# Designing a minibinder for a SnoaL-like protein

The target is a SnoaL-like domain-containing protein from Eurotiomycetes.

Target sequence: MSSRDAVIEALERRLKILEDKDALWTLMNRYCYTCDNYMFQEFANFFTEDATLNFEEWGELKGREAILKATEVEGAFQGLQHSMTNIAFHVDGSDAASATGYLNFYATPDRSKPEIHYGFGGPYSFTYRRTQDGWKVTSQRLRKHWAQGEDTKGLFTAKK

Starting minibinder: SRIERVRAELEEGEAQAPARGVPPQTIREAAQIVRAWLRVLEENEDDEDDEERQYAYRLIRRALRILAGES

A model of the two together, with the target as the first chain:
Amino acid sequence: MSSRDAVIEALERRLKILEDKDALWTLMNRYCYTCDNYMFQEFANFFTEDATLNFEEWGELKGREAILKATEVEGAFQGLQHSMTNIAFHVDGSDAASATGYLNFYATPDRSKPEIHYGFGGPYSFTYRRTQDGWKVTSQRLRKHWAQGEDTKGLFTAKK
Amino acid sequence: SRIERVRAELEEGEAQAPARGVPPQTIREAAQIVRAWLRVLEENEDDEDDEERQYAYRLIRRALRILAGES
């Protein structure tokens, strides 16, 4: 039985970390895309069944079903846009990972009046777990550092 | 040779990866990994049926898949 030398093992570890970062990058892009396109069940499936989502006004949502139910109300808006910037992944080859970044979010109730919208953003953080179905979000925390416009539907400023 | 074919695949993958949406830092890291594996293969003149040699080619294929935008 042949054994691998230290160089081969180091390159394998680098490749695994790169593959994991790429998969998490794809996950976060799909996370934003699915929510913005009203694919709420697909969005919820990026979370583990026991995942948590913390948003200041909403408090802590526990479980995939609570996350889905809270997110589905965003379907009342004719325009949604989640953008994340300055994303930093922490990946070490294990089955756990994390990320930090910033959210910029806008919701437009009526696209014929695009100047009337609500926007907010701030620091975003995520934890992830590798599952048999790929990487999934285990927790998400968002703090609101800024907001603009009026939340005319009250969906983002009312306590949950 | 197989090494020469892998180098050609790497060069093409690097050139096309930006149009496939692969971030620049990902392109650089994937290419560095392939080049490091190729150096290992060049320094070891085992036959093509060697198990560690075949394993290295499998890892190279995984890195080239990243350059191809496959996920």

All structures here are predictions, and each effect on binding is judged from computed interface scores, not from experiment.

## The target's Arg4 and the binder's two contact helices

Round 1 makes N44E, which scores above the starting design. Asn44, in a binder loop, has no lasting contact with the target, whereas Glu44 lies against the target's Arg4 and forms a salt bridge with it. The added reach and negative charge probably explain the gain. This design becomes the parent, the best so far, on which new substitutions are made.

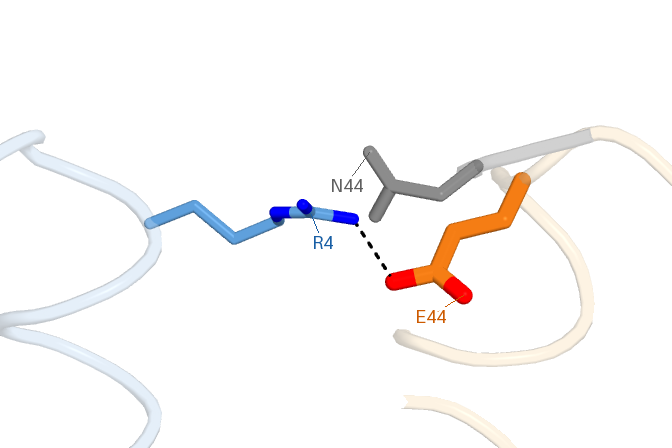
N44E beside the target's Arg4, with the old side chain in gray, the new one in orange and target residues in blue. Here and below, any dashes link polar atoms that lie close in one sampled model; only those that persist from model to model count as bonds in the text.

Round 2 combines E29D, R62L and A63P and falls far below the parent. In binder helix 2, the shorter Asp29 trades contacts with the target's Arg14 and Leu18 for a salt bridge to its Lys21. In helix 3, Leu62 still touches the target's Leu15 and Glu19 but cannot keep the salt bridge to Glu19. Pro63 leans on that leucine, though proline tends to distort a helix. Any of the three could be costly.

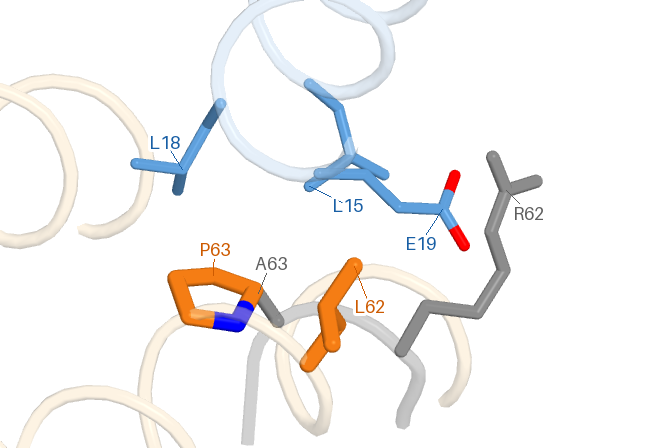
R62L and A63P with the target's Leu15, Leu18 and Glu19.

In round 3, I33V scores below the parent. The binder's Ile33 rests against the target's Arg14 and Leu15; valine, one carbon smaller, reaches only Arg14. Nearby, the binder's Thr26 and Glu29 lose their contacts too, suggesting that this stretch of helix 2 needs enough bulk at 33 to sit well.

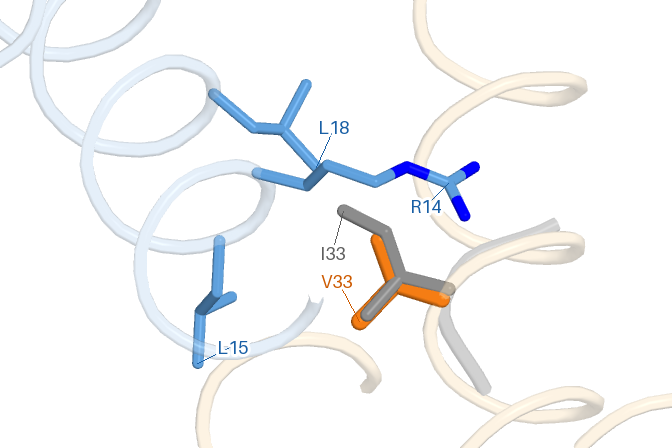
I33V with the target's Arg14, Leu15 and Leu18.

R53N and A56V together lift round 4 above the parent, and both are kept. Neither original helix 3 residue holds a steady contact. Now Asn53 hydrogen-bonds to the target's Arg4, with one less positive charge nearby, and Val56 offers a nonpolar surface to the target's Ile8. The binder's Trp37 also shifts from that isoleucine toward the target's Glu12 and Leu15. Both substitutions make chemical sense, but their shares cannot be separated.

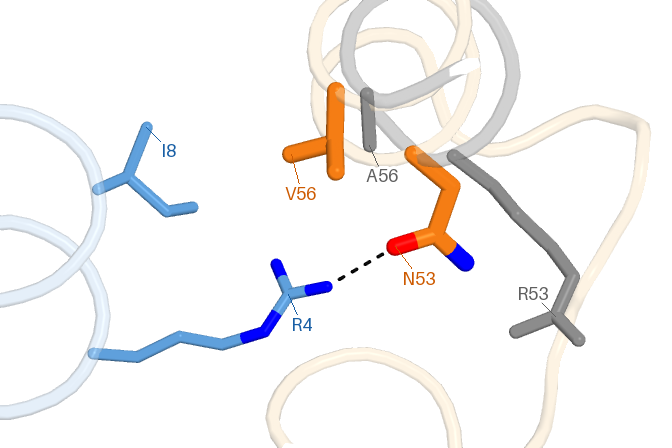
R53N and A56V with the target's Arg4 and Ile8.

Round 5 tries I33L, and the result scores above the parent and replaces it. In the round 4 model, the binder's Ile33 touches only the target's Arg14, while Leu33 spans Leu11, Arg14 and Leu15. Leucine has the same volume but branches farther from the backbone, which seems to suit this patch. The binder's Arg62 gains a salt bridge to the target's Glu12, and the design improves even though its Glu29 and Gln32 lose their polar links to Arg14.

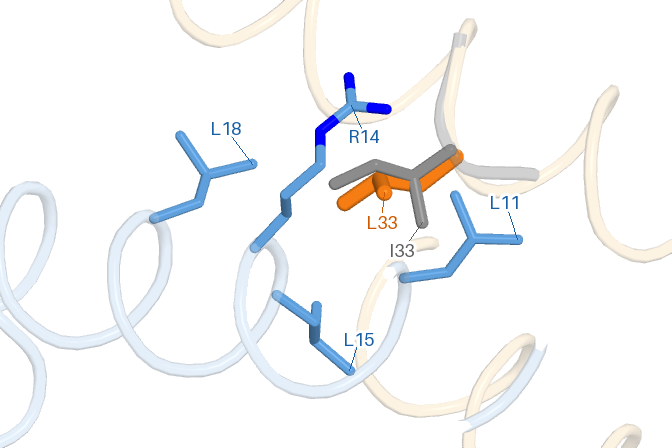
I33L with the target's Leu11, Arg14, Leu15 and Leu18.

With T26L and V40W, round 6 lands below the parent. Both sit in binder helix 2. Leu26 keeps threonine's contact with the target's Leu18 and adds Asp22, while Trp40 meets the same target residues as valine, Arg4 and Ile8. Meanwhile the binder's Leu33 leaves the target's Leu11, and its Arg62 loses the bridge to Glu12. The added bulk may be nudging the binder out of position.

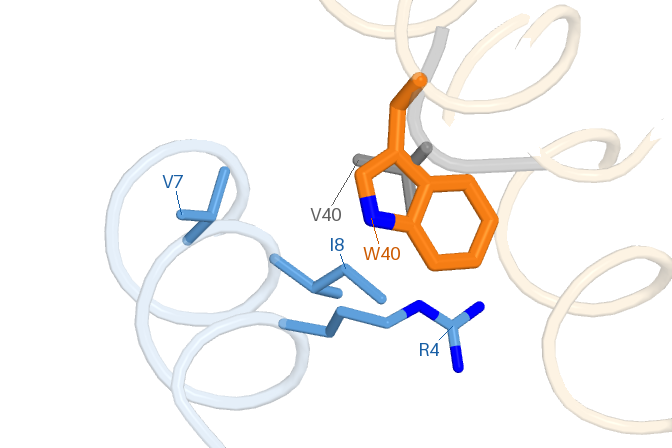
V40W with the target's Arg4, Val7 and Ile8.

## Around the target's Glu12, and the binder's outer surface

Round 7 brings A19G, D49A and Y55R, and it scores below the parent. Binder positions 19 and 49 make no regular target contact before or after. In helix 3, Tyr55 touches the target's Ile8 and Glu12 and hydrogen-bonds to the latter; Arg55 makes only a salt bridge to Glu12. The lost packing may matter, but so may glycine at 19, which could loosen helix 1.

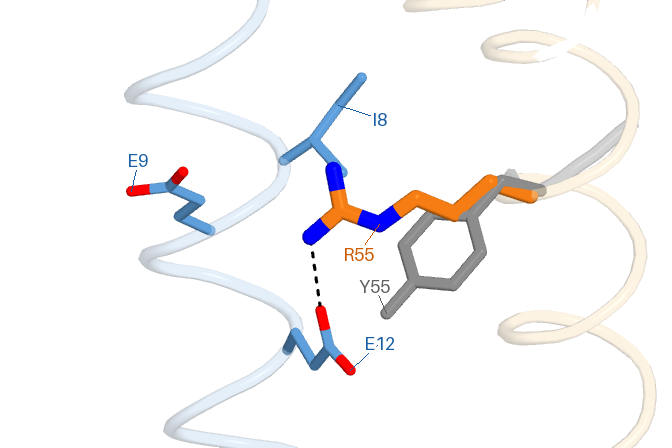
Y55R with the target's Ile8, Glu9 and Glu12.

E52D, L59Q and R62Q, all in binder helix 3, put round 8 far below the parent. Asp52 keeps the salt bridge to the target's Arg4 but no longer reaches Ile8. Gln59 holds the target's Leu15 and lets go of Glu12. Gln62 replaces salt bridges to the target's Glu12 and Glu19 with a hydrogen bond to Glu19. Glutamine has length but no charge, so it is probably a poor stand-in beside these acids.

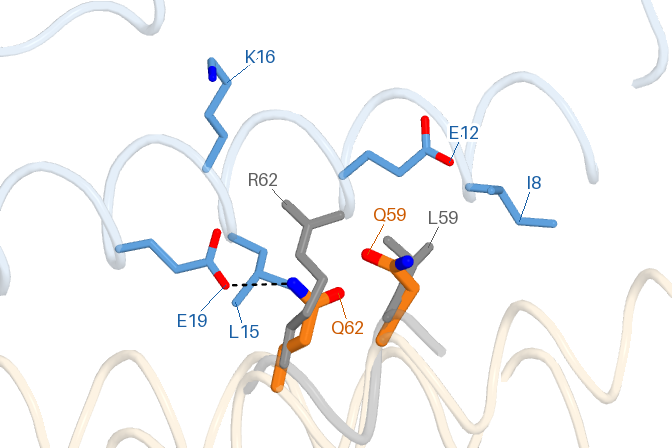
R62Q and L59Q with the target's Ile8, Glu12, Leu15, Lys16 and Glu19.

Round 9 introduces P23M, Y55N and L59K and comes in below the parent. Met23, in a binder loop, touches the target's Trp25 just as proline does. The short Asn55 loses all of tyrosine's contacts. Lys59 lies along the target's Ile8 and Glu12, giving up Leu15 without forming a salt bridge. Helix 3 thus trades away nonpolar packing, a plausible source of the drop.

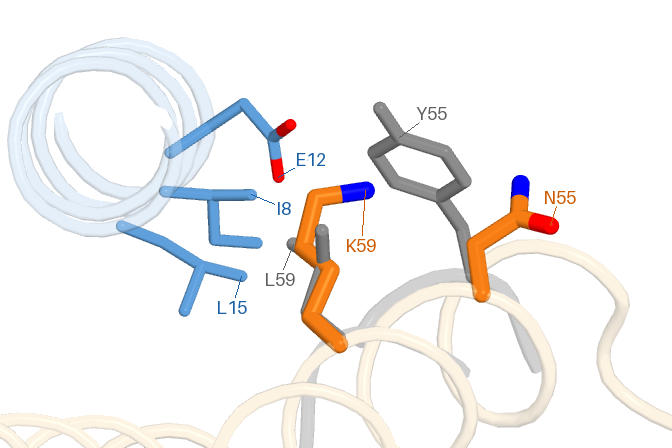
L59K and Y55N with the target's Ile8, Glu12 and Leu15.

A8R, in round 10, scores about level with the parent and is not kept. Neither alanine nor arginine at this position in binder helix 1 engages the target, so the new charge has no partner across the interface.

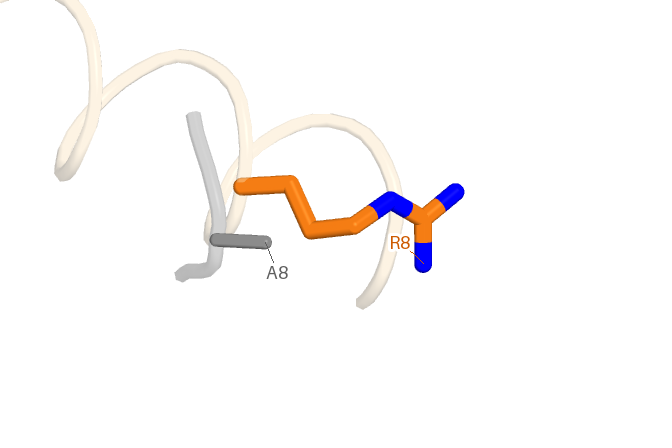
A8R, with no target residue near enough to be drawn.

## The target's leucine stripe and its borders

Round 11 joins E29L, A36V and S71G, scoring far below the parent. In binder helix 2, Leu29 and Val36 keep their predecessors' partners, the target's Leu18 and Leu11. At the binder's C-terminus, serine packs against and hydrogen-bonds to the target's Asp22, while Gly71 offers only a backbone hydrogen bond. The binder's Pro23, Thr26 and Leu33 also lose contacts. Valine might crowd a spot sized for alanine, but that is not tested alone.

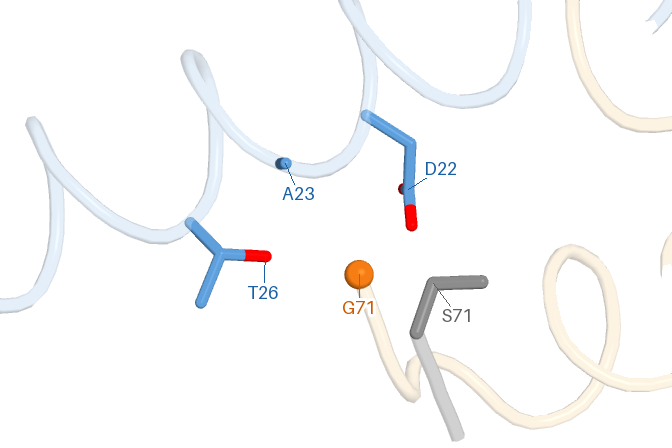
S71G with the target's Asp22, Ala23 and Thr26.

For round 12 the substitutions are L33M, E44D and R62A, and the design drops far below the parent. The binder's Met33 exchanges the target's Leu11 for Leu18, and Asp44 keeps the salt bridge to the target's Arg4 without packing against it. Ala62 touches only the target's Leu15, forfeiting both salt bridges. Every design that replaces the binder's Arg62 fares badly, though each carries other changes too.

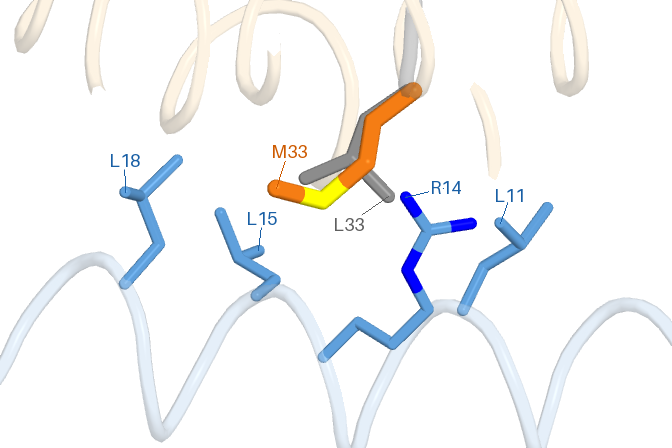
L33M with the target's Leu11, Arg14, Leu15 and Leu18.

Round 13 tests L33F alone, and it too scores far below the parent. The binder's Phe33 retains the target's Arg14 and Leu15 but misses Leu11, and its Trp37 and Thr26 slip off the target's Leu15 and Leu18. Since valine also does poorly here, shape appears to matter more than sheer hydrophobic bulk: a rigid ring probably fits badly between these helices.

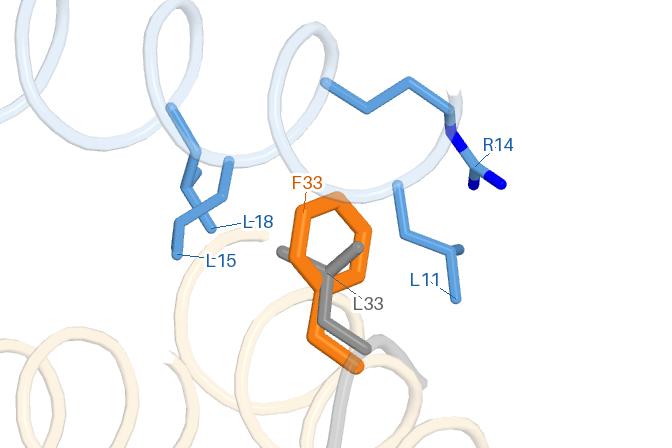
L33F with the target's Leu11, Arg14, Leu15 and Leu18.

The trio of L33Q, V40L and A63S leaves round 14 below the parent. The binder's Gln33 hydrogen-bonds to the backbone of the target's Arg14 and still touches Leu15, but loses Leu11. Leu40 adds the target's Val7 to valine's contacts, and Ser63, like alanine, only grazes the target's Leu15. The new contacts may not repay the cost of placing a polar amide among leucines.

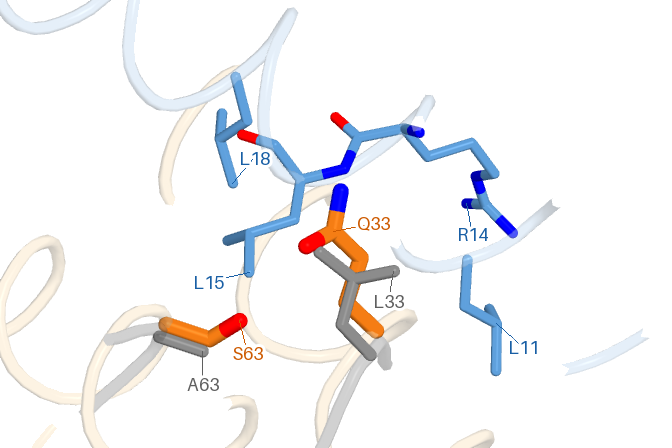
L33Q and A63S with the target's Leu11, Arg14, Leu15 and Leu18.

L59V, the only substitution in round 15, scores far below the parent. The binder's Leu59 fills the space against the target's Glu12 and Leu15, whereas valine scarcely reaches Leu15. Farther off, the binder's Leu33 loses the target's Leu11, and its Glu44 loses the salt bridge to Arg4. Leucine's reach at 59 seems to help seat the whole interface.

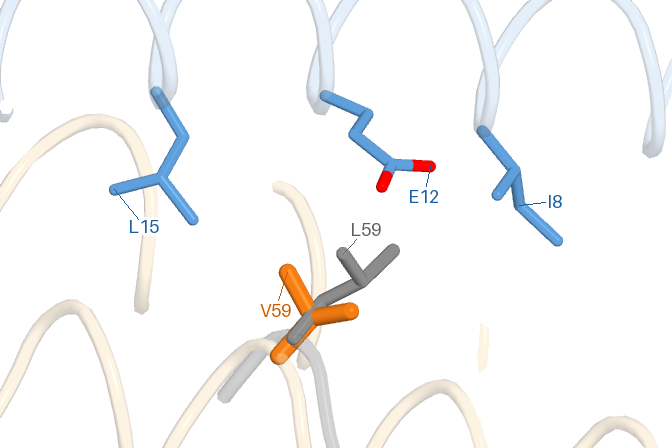
L59V with the target's Ile8, Glu12 and Leu15.

Round 16 combines V6S, W37L and Y55R, which score above the parent and are all carried forward. Binder position 6 stays out of the interface. Leu37 keeps tryptophan's contact with the target's Leu11 and releases Leu15. Arg55 turns tyrosine's hydrogen bond with the target's Glu12 into a salt bridge and, unlike in round 7, also lies against Ile8. The binder's Val40 gains a backbone hydrogen bond with the target's Arg4. Perhaps the smaller residue at 37 lets arginine settle; in any case, Y55R appears in both a gain and a loss, so it cannot be judged apart from its companions.

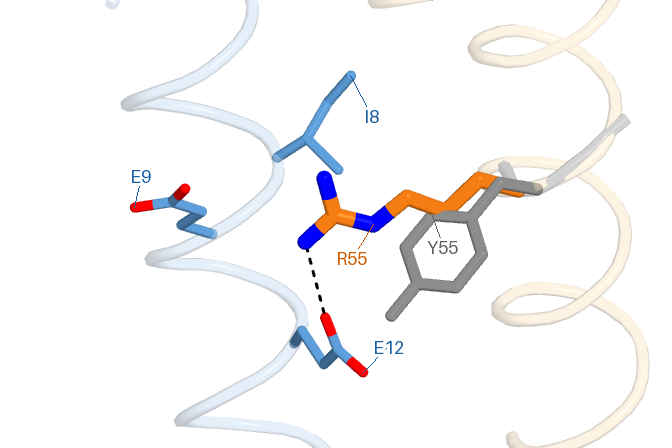
Y55R with the target's Ile8, Glu9 and Glu12.

In round 17, A63N scores far below the new parent. Ala63 in binder helix 3 just brushes the target's Leu15, and with asparagine the prediction finds no reliable placement of the binder, so there are no new contacts to interpret. A larger polar group may be hard to accommodate here. A light contact does not mean that a position is free to vary.

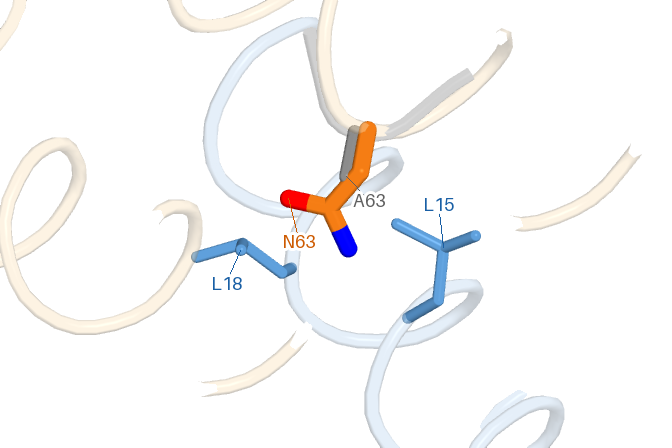
A63N with the target's Leu15 and Leu18.

Round 18 pairs E29I with L41D and scores below the parent. In binder helix 2, Ile29 meets the target's Leu18 as glutamate does, and Asp41, like leucine, only skims the target's Arg4. The binder's Thr26 regains the target's Leu18, while its Pro23 loses Trp25. These small shifts do not explain the decline.

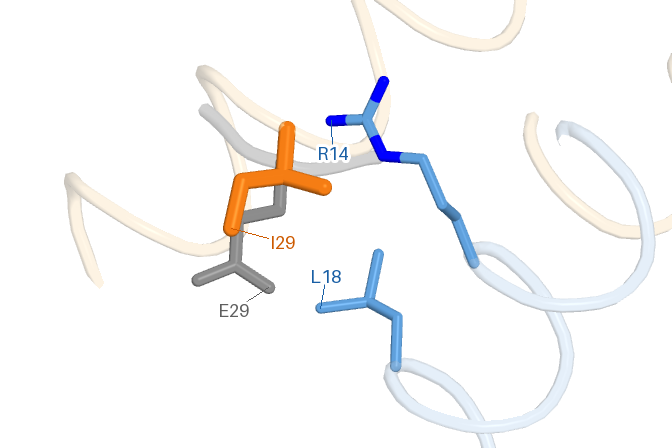
E29I with the target's Arg14 and Leu18.

## What the target asks of a binder

The best design is that of round 16, which scores far above the start and has a confidently predicted interface. It carries V6S, I33L, W37L, N44E, R53N, Y55R and A56V.

Final sequence: SRIERSRAELEEGEAQAPARGVPPQTIREAAQLVRALLRVLEEEEDDEDDEENQRVYRLIRRALRILAGES

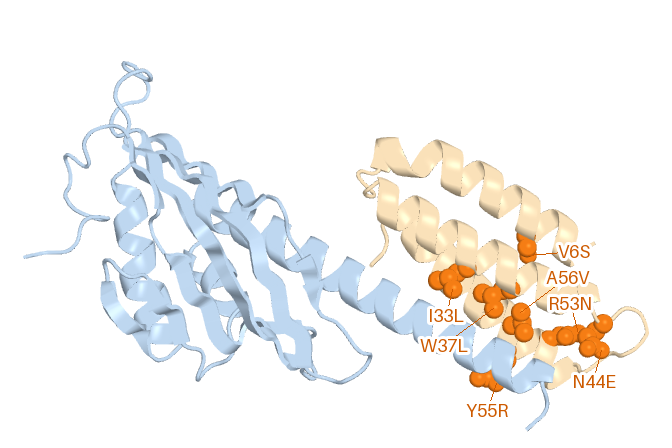
The whole final complex, with the target in pale blue, the binder in pale orange and side chains that differ from the start as orange spheres.

The predictions favor closely fitted aliphatic side chains along the target's helical stripe of Ile8, Leu11, Leu15 and Leu18. The binder's Leu33 and Leu59 have the clearest support, both from single substitutions. Its Ala36, Leu37, Val40, Val56 and Ile66 complete that surface, with alanine preferred at 63.

Around the stripe, they favor long side chains that complement the target's charges. The binder's Glu44 and Glu52 pair with the target's Arg4, joined by a hydrogen bond from Asn53. Its Arg62 bridges the target's Glu12 and Glu19, and Arg55 pairs with Glu12 in the context of round 16. At the far end, the binder's Pro23 and Ser71 meet the target's Trp25 and Asp22.

The changes to avoid, by these predictions, are valine at binder position 33 or 59, phenylalanine at 33 and asparagine at 63. On the weaker evidence of combined substitutions, so are removing the charge at 62, putting polar residues at 33 or 59, and adding bulk at 36 or 40.